# Nanobody substitutions against a bacterial Roadblock/LAMTOR2 domain

The nanobody covers a stretch of β-sheet, with its flanking helices and loops, on a bacterial Roadblock/LAMTOR2 domain-containing protein. This surface mixes exposed leucine and valine with glutamates and a few basic side chains. All structures and binding outcomes here are computer predictions, not measurements.

Target sequence: MDSFSSGLSLLFEKMEMISQLFAEMSKNYNSIMIALFDAKGITIGEYYRPHLHLLEKMRIYQKYIDAQKKIIAENRTLLEFSDKFENGERYSGLVEVLKFGNLDFYLLFIIEEDEQNLGKTVEVLNKIESAKPQMENIILQLIQ

Starting nanobody: EVQLVESGGGLVQAGGSLRLSCVASGIDISDDSMAWYRQPPGNERDWVATINEDWPRYADSVKGRFTVSRDNAKNTLYLQMNSLEPEDTATYYCWDLNYRIWGQGTLVTVSS

Folding the sequences together gives this model.
Amino acid sequence: MDSFSSGLSLLFEKMEMISQLFAEMSKNYNSIMIALFDAKGITIGEYYRPHLHLLEKMRIYQKYIDAQKKIIAENRTLLEFSDKFENGERYSGLVEVLKFGNLDFYLLFIIEEDEQNLGKTVEVLNKIESAKPQMENIILQLIQ
Amino acid sequence: EVQLVESGGGLVQAGGSLRLSCVASGIDISDDSMAWYRQPPGNERDWVATINEDWPRYADSVKGRFTVSRDNAKNTLYLQMNSLEPEDTATYYCWDLNYRIWGQGTLVTVSS
Repeated sequence: MDSFSSGLSLLFEKMEMISQLFAEMSKNYNSIMIALFDAKGITIGEYYRPHLHLLEKMRIYQKYIDAQKKIIAENRTLLEFSDKFENGERYSGLVEVLKFGNLDFYLLFIIEEDEQNLGKTVEVLNKIESAKPQMENIILQLIQ
Repeated sequence: EVQLVESGGGLVQAGGSLRLSCVASGIDISDDSMAWYRQPPGNERDWVATINEDWPRYADSVKGRFTVSRDNAKNTLYLQMNSLEPEDTATYYCWDLNYRIWGQGTLVTVSS
């Protein structure tokens, strides 16, 4: 296998490992989406709940872009937003800056917002914190 | 030093009102997601209210009785509590989601 094919195979393997981690993290929450992006907006790993519609994904992505710009402009490490899909379903989004090596990554965590389940943000932040060593191990293998 | 300091707690009769304040220093809480939590004696900390931008949300147990708001000029979050019930007895905490910090809490005791 040439070095170009080997590099692509490693990238896909590590992206799959990150995506599997997010699928596991989603089991304990009403998670709609979990995604990790690099600073240029390239998706490193992702999880979506079953049947998440394309227009819903695009709406979340636009909210993420706006959040990332605000994080950078205001030198934040964390930002929450909330929104509502056209069907009336509410959600909260959390964007956290993660540093692995000398590089910034952006973790997006979207949870279904239910009046009876509001207040789960502290639990989500704790789950992210406990998952950081595993994410870091995988990511450092990509960026050396 | 970065901190959130709650005040305005105390002893109040059932049916009464209190206004809690949470003053932030060392950070600017404008446009932050801010929340009130409460911890009844001997129990876990429960969510009470959140304000994200100008969009307030409330736990069912306090909806219609409590109002969360903020004054960006004073860097202060408020919780107006009306029609208080003994079940509202708890230590009330302010939380800034964006900076992941808690206040030290203010005790509210509602007597029957």

Numbering is sequential along each chain. At the start, the binder's CDR1 meets target Arg76 and Glu80, and its CDR2 meets Ser82, Arg90 and Glu113. CDR3 and the framework cover the target helix around Val122 and Leu125.

## Arg100→Leu

Arg100→Leu in CDR3 reduces predicted binding. The arginine forms salt bridges with target Glu96 and Glu129 and rests against Leu125, though it also lies near the positive Lys132. Leucine removes that repulsion along with the bridges, and the mutant has no reliable placement. The bridges probably matter more.

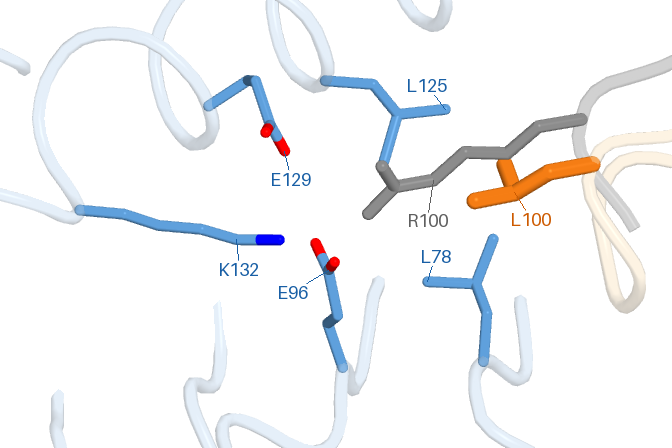
Arg100→Leu beside target Glu96, Leu125 and Glu129, with the old side chain gray, the new one orange and the target blue. Dashes in these pictures mark polar contacts in a single prediction; the text counts only contacts that most of the models share.

## Arg57→His/Leu97→His

Arg57→His/Leu97→His comes out behind the starting design in the prediction. Arg57 in CDR2 hydrogen-bonds to target Ser82 and pairs with Glu113, while Leu97 in CDR3 lies against target Glu80, Leu94 and Thr121. Histidine, polar and mostly neutral, mimics neither well. The mutant's pose is uncertain, and either substitution could be responsible.

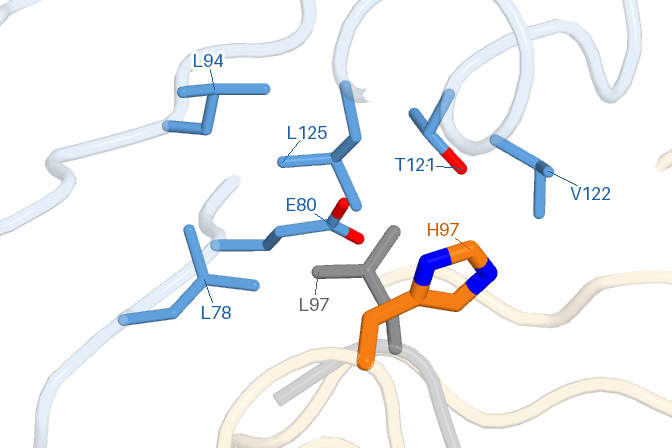
Leu97→His among target Glu80, Leu94 and Thr121.

## Ser33→Asn/Arg57→His

With Ser33→Asn/Arg57→His, predicted binding is reduced. Ser33 in CDR1 hydrogen-bonds to target Glu80, where the larger asparagine may not fit, and histidine is unlikely to keep the salt bridge to target Glu113. No dependable structure emerges to test either idea.

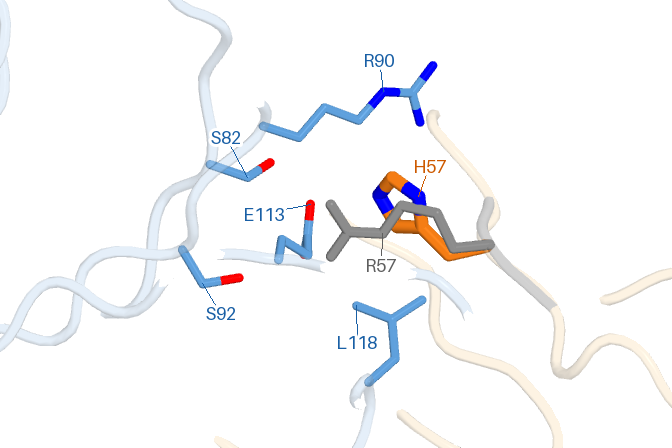
Arg57→His, overlaid on the earlier design's pose, near target Ser82 and Glu113.

## Asp32→Ala/Arg57→Tyr

Asp32→Ala/Arg57→Tyr falls behind in the prediction. Asp32 in CDR1 pairs with target Arg76, as binder Arg57 does with target Glu113. Both replacements are uncharged, which may explain why the nanobody no longer settles into a clear position.

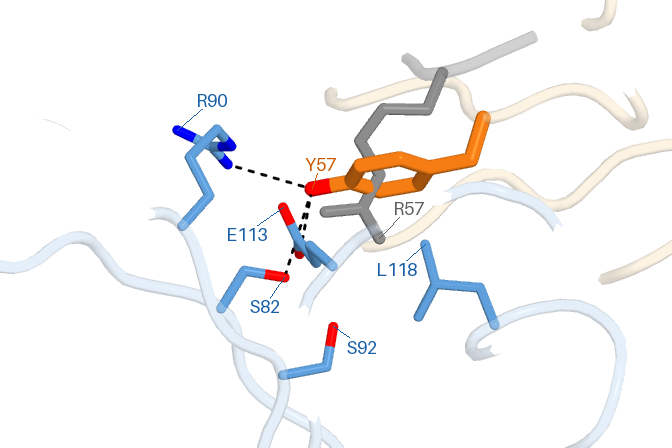
Arg57→Tyr beside target Ser82, Glu113 and Leu118.

## Arg100→Thr

Arg100→Thr lowers predicted binding and leaves the docking uncertain. Threonine is short and cannot form the salt bridges to target Glu96 and Glu129. Since polar and hydrophobic replacements both lose, this position seems to need reach and positive charge.

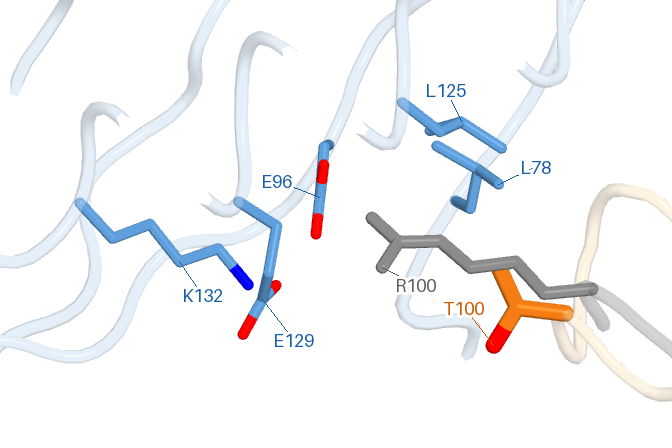
Arg100→Thr near target Glu96, Leu125 and Glu129.

## Trp95→Pro/Leu97→Asn/Asn98→Arg

The CDR3 mutant Trp95→Pro/Leu97→Asn/Asn98→Arg comes out behind in the prediction. Originally, Trp95 covers target Val122, Leu97 touches target Leu94, and Asn98 hydrogen-bonds to the backbone of target Leu78. The substitutions remove hydrophobic surface, and proline may distort the loop, but the mutant cannot be placed reliably and the causes remain entangled.

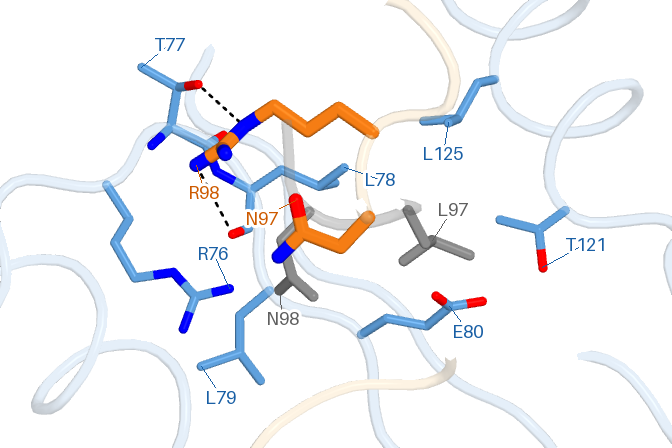
Leu97→Asn/Asn98→Arg beside target Arg76, Leu78 and Glu80.

## Arg57→Lys

Arg57→Lys improves predicted binding greatly and becomes the best design so far. Lysine keeps the contacts with target Ser82 and Glu113, and adds a salt bridge to Glu80, a hydrogen bond to Ser92 and packing against Leu118. Its compact charged tip appears to fit well between the glutamates.

Binder Ser33 and Asn52 also gain hydrogen bonds to target Glu80. Together, these gains apparently outweigh the loss of bonds to the target backbone at Leu78 and Gly119.

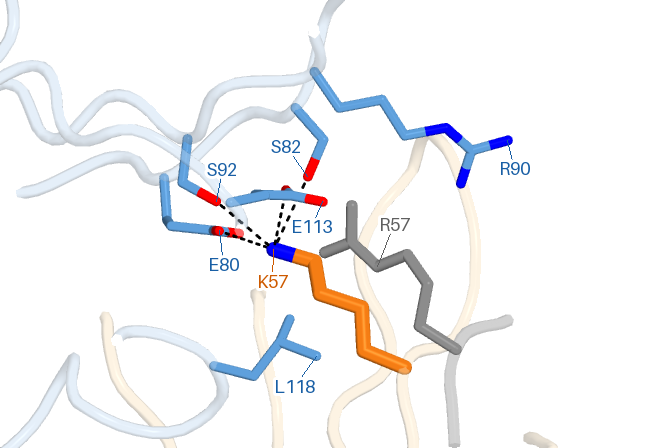
Arg57→Lys among target Glu80, Ser82, Ser92 and Glu113.

## Asp32→Asn/Lys57→Met

Asp32→Asn/Lys57→Met sharply reduces predicted binding relative to the Lys57 design, and no trustworthy pose remains. Both substitutions roughly preserve size while removing charge. This suggests that the salt bridges to target Arg76, Glu80 and Glu113 matter as a group.

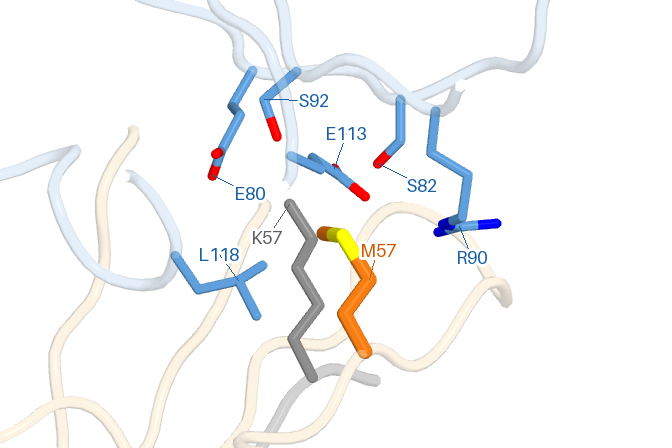
Lys57→Met near target Glu80 and Glu113.

## Asp54→Leu/Arg100→Lys

Asp54→Leu/Arg100→Lys lands far behind in the prediction. In CDR2, Leu54 still touches target Ser82 but loses the aspartate's hydrogen bond to its backbone. Lys100 keeps the bridge to target Glu96 and adds one to Glu129, still close to Lys132. Elsewhere, some packing against target Glu80 and Leu118 gives way to contacts with Gly119 and Val122. These mixed changes do not explain so large a drop.

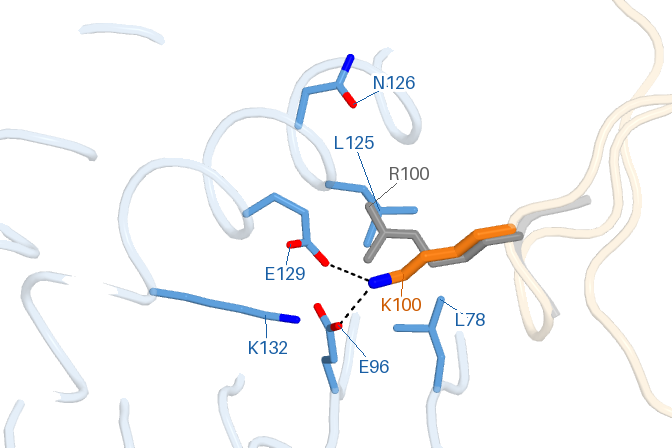
Arg100→Lys beside target Glu96, Glu129 and Lys132.

## Trp55→Arg/Lys57→Arg/Leu97→Ala

With Trp55→Arg/Lys57→Arg/Leu97→Ala, predicted binding is much reduced. Trp55 in CDR2 lies against target Ser82, Asp83 and Arg90, and Leu97 against target Leu78, Leu94 and Leu125. Lost packing and a positive charge near target Arg90 are plausible causes, although the mutant's placement is too uncertain to tell.

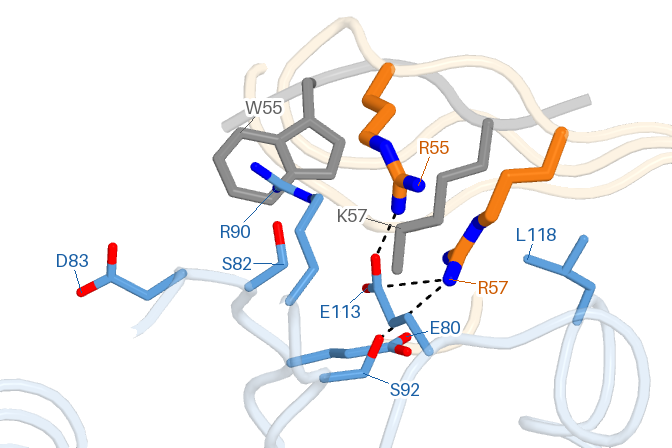
Trp55→Arg/Lys57→Arg near target Ser82, Arg90 and Glu113.

## Asp54→Pro/Lys57→Arg

Asp54→Pro/Lys57→Arg comes out behind the best design so far in the prediction. Proline loses the hydrogen bond to the backbone of target Ser82, and arginine pairs with target Glu113 but misses Glu80. Binder Glu53 also loses its salt bridge to target Lys70. Any of these losses could contribute.

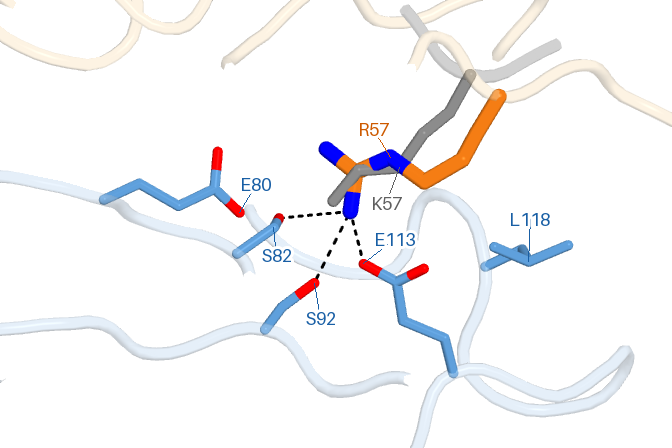
Lys57→Arg beside target Glu80, Ser82 and Glu113.

## Asp31→Ser/Lys57→Arg

Asp31→Ser/Lys57→Arg improves predicted binding, and both substitutions are carried forward. In CDR1, Ser31 gives up a salt bridge to target Lys70 and only grazes Lys70, Glu74 and Arg76. This time Arg57 reaches both target Glu80 and Glu113, as lysine does, and binder Trp102 regains contact with target Val122.

Arginine's value at position 57 therefore seems to depend on context. Removing a negative charge near target Glu74 may also help, but that change is not tested alone.

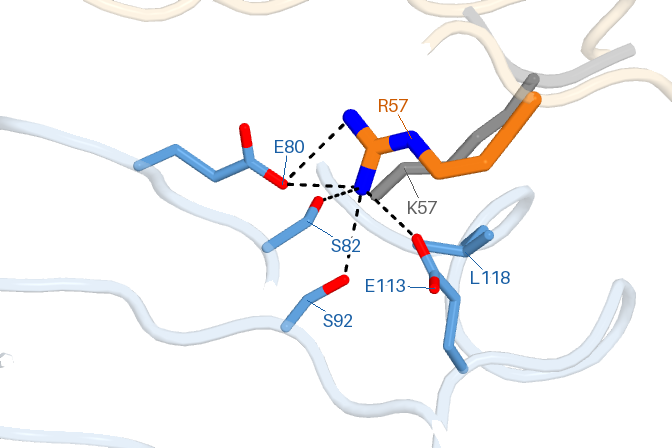
Lys57→Arg among target Glu80, Ser92, Glu113 and Leu118.

## Asn52→Ile/Arg57→Val/Leu97→Ser

Asn52→Ile/Arg57→Val/Leu97→Ser comes out ahead in the prediction and becomes the best design so far. Ile52 in CDR2 trades hydrogen bonds to target Glu80 and Ser82 for packing against Glu80 and Phe81. Val57 keeps only the contact with target Leu118, and Ser97 makes little contact at all.

The nanobody also shifts. Its Ser31 now hydrogen-bonds to target Lys70 and its framework Tyr37 to target Glu123, while Trp55 lies broadly across the sheet. The new fit may compensate for the lost salt bridges, though no single substitution can take the credit.

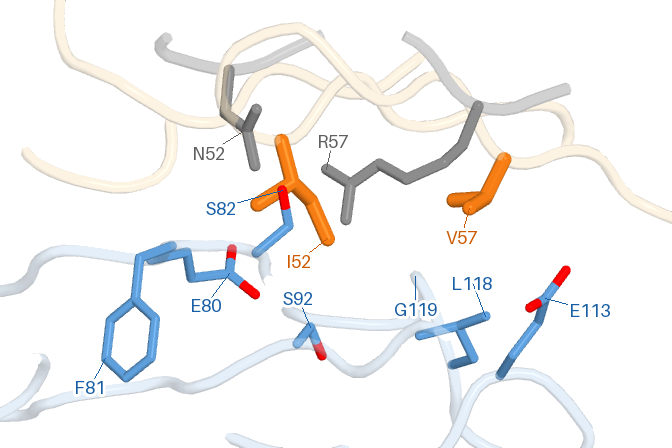
Asn52→Ile/Arg57→Val beside target Glu80, Phe81 and Leu118.

## Ser33→Ala/Asp54→Ser/Val57→Pro

Ser33→Ala/Asp54→Ser/Val57→Pro reduces predicted binding heavily. Alanine cannot hydrogen-bond through its side chain to target Glu80, and serine cannot keep the salt bridge that Asp54 now makes with target Arg90. Proline may also disturb the binder's backbone near target Leu118. With no credible pose for the mutant, these remain inferences.

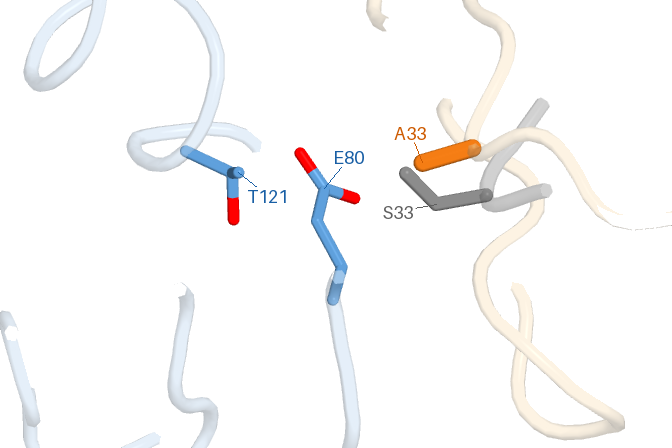
Ser33→Ala near target Glu80 and Thr121.

## Ser31→Asp/Trp55→Arg/Ser97→Leu

Ser31→Asp/Trp55→Arg/Ser97→Leu falls far behind in the prediction. Asp31 pairs with target Lys70 but sits near the negative Glu74. Arg55 pairs with target Glu113 but approaches the positive Arg90, and loses tryptophan's packing against target Tyr91, Ser92 and Leu118. Leu97 recovers contact with target Leu78 and Leu94, while the framework loses hydrogen bonds to target Gly119 and Glu123. Repulsion and lost aromatic packing may outweigh the gains.

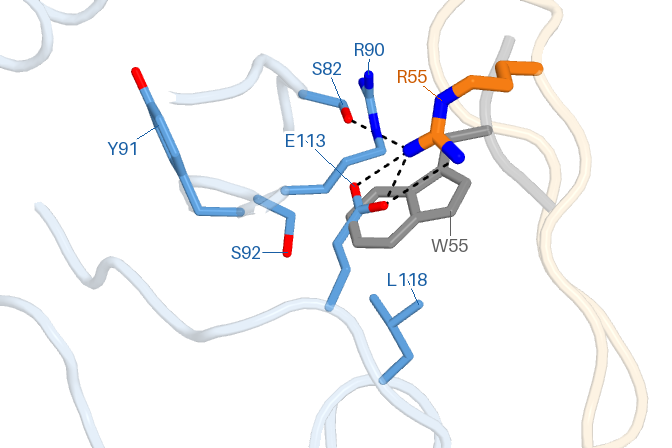
Trp55→Arg among target Ser82, Arg90, Tyr91 and Glu113.

## Asp31→Ser/Asn52→Ile/Arg57→Val/Leu97→Ser

The best design overall carries these four substitutions. Its predicted binding is far better than that of the starting nanobody, and its interface is modelled with confidence.

Final nanobody: EVQLVESGGGLVQAGGSLRLSCVASGIDISSDSMAWYRQPPGNERDWVATIIEDWPVYADSVKGRFTVSRDNAKNTLYLQMNSLEPEDTATYYCWDSNYRIWGQGTLVTVSS

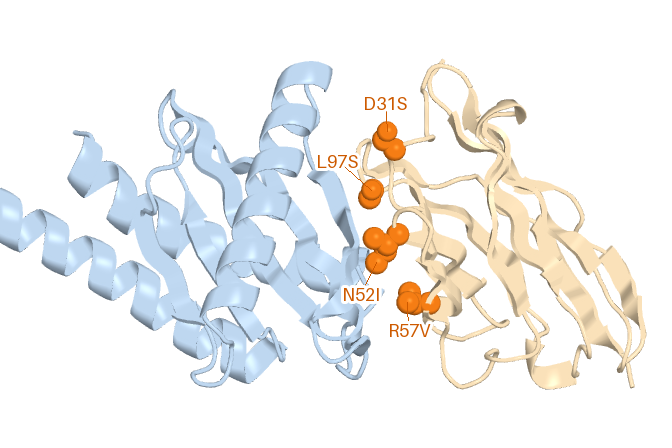
The whole final complex, with the target pale blue, the binder pale orange and side chains that differ from the start as orange spheres.

## What the target wants

The predictions favor aromatic cover of the sheet and helix, with binder Trp55 over target Arg90, Tyr91 and Leu118, and binder Tyr37, Trp95 and Trp102 around target Val122. They also favor matched charges, pairing binder Asp32, Asp54 and Arg100 with target Arg76, Arg90 and Glu96, respectively. Of these, only Arg100 is tested alone.

Small hydrogen-bonding side chains suit binder positions 31 and 33, which face target Lys70 and Glu80. Binder position 57 does well either with a positive charge reaching both target Glu80 and Glu113, or as valine alongside Ile52 and Ser97 in the shifted pose.

The predictions disfavor neutral replacements for Arg100. Mutants that remove the charge of Asp32 or Asp54, put arginine at 55, or introduce proline into the CDRs also fall behind, though always in combination with other substitutions.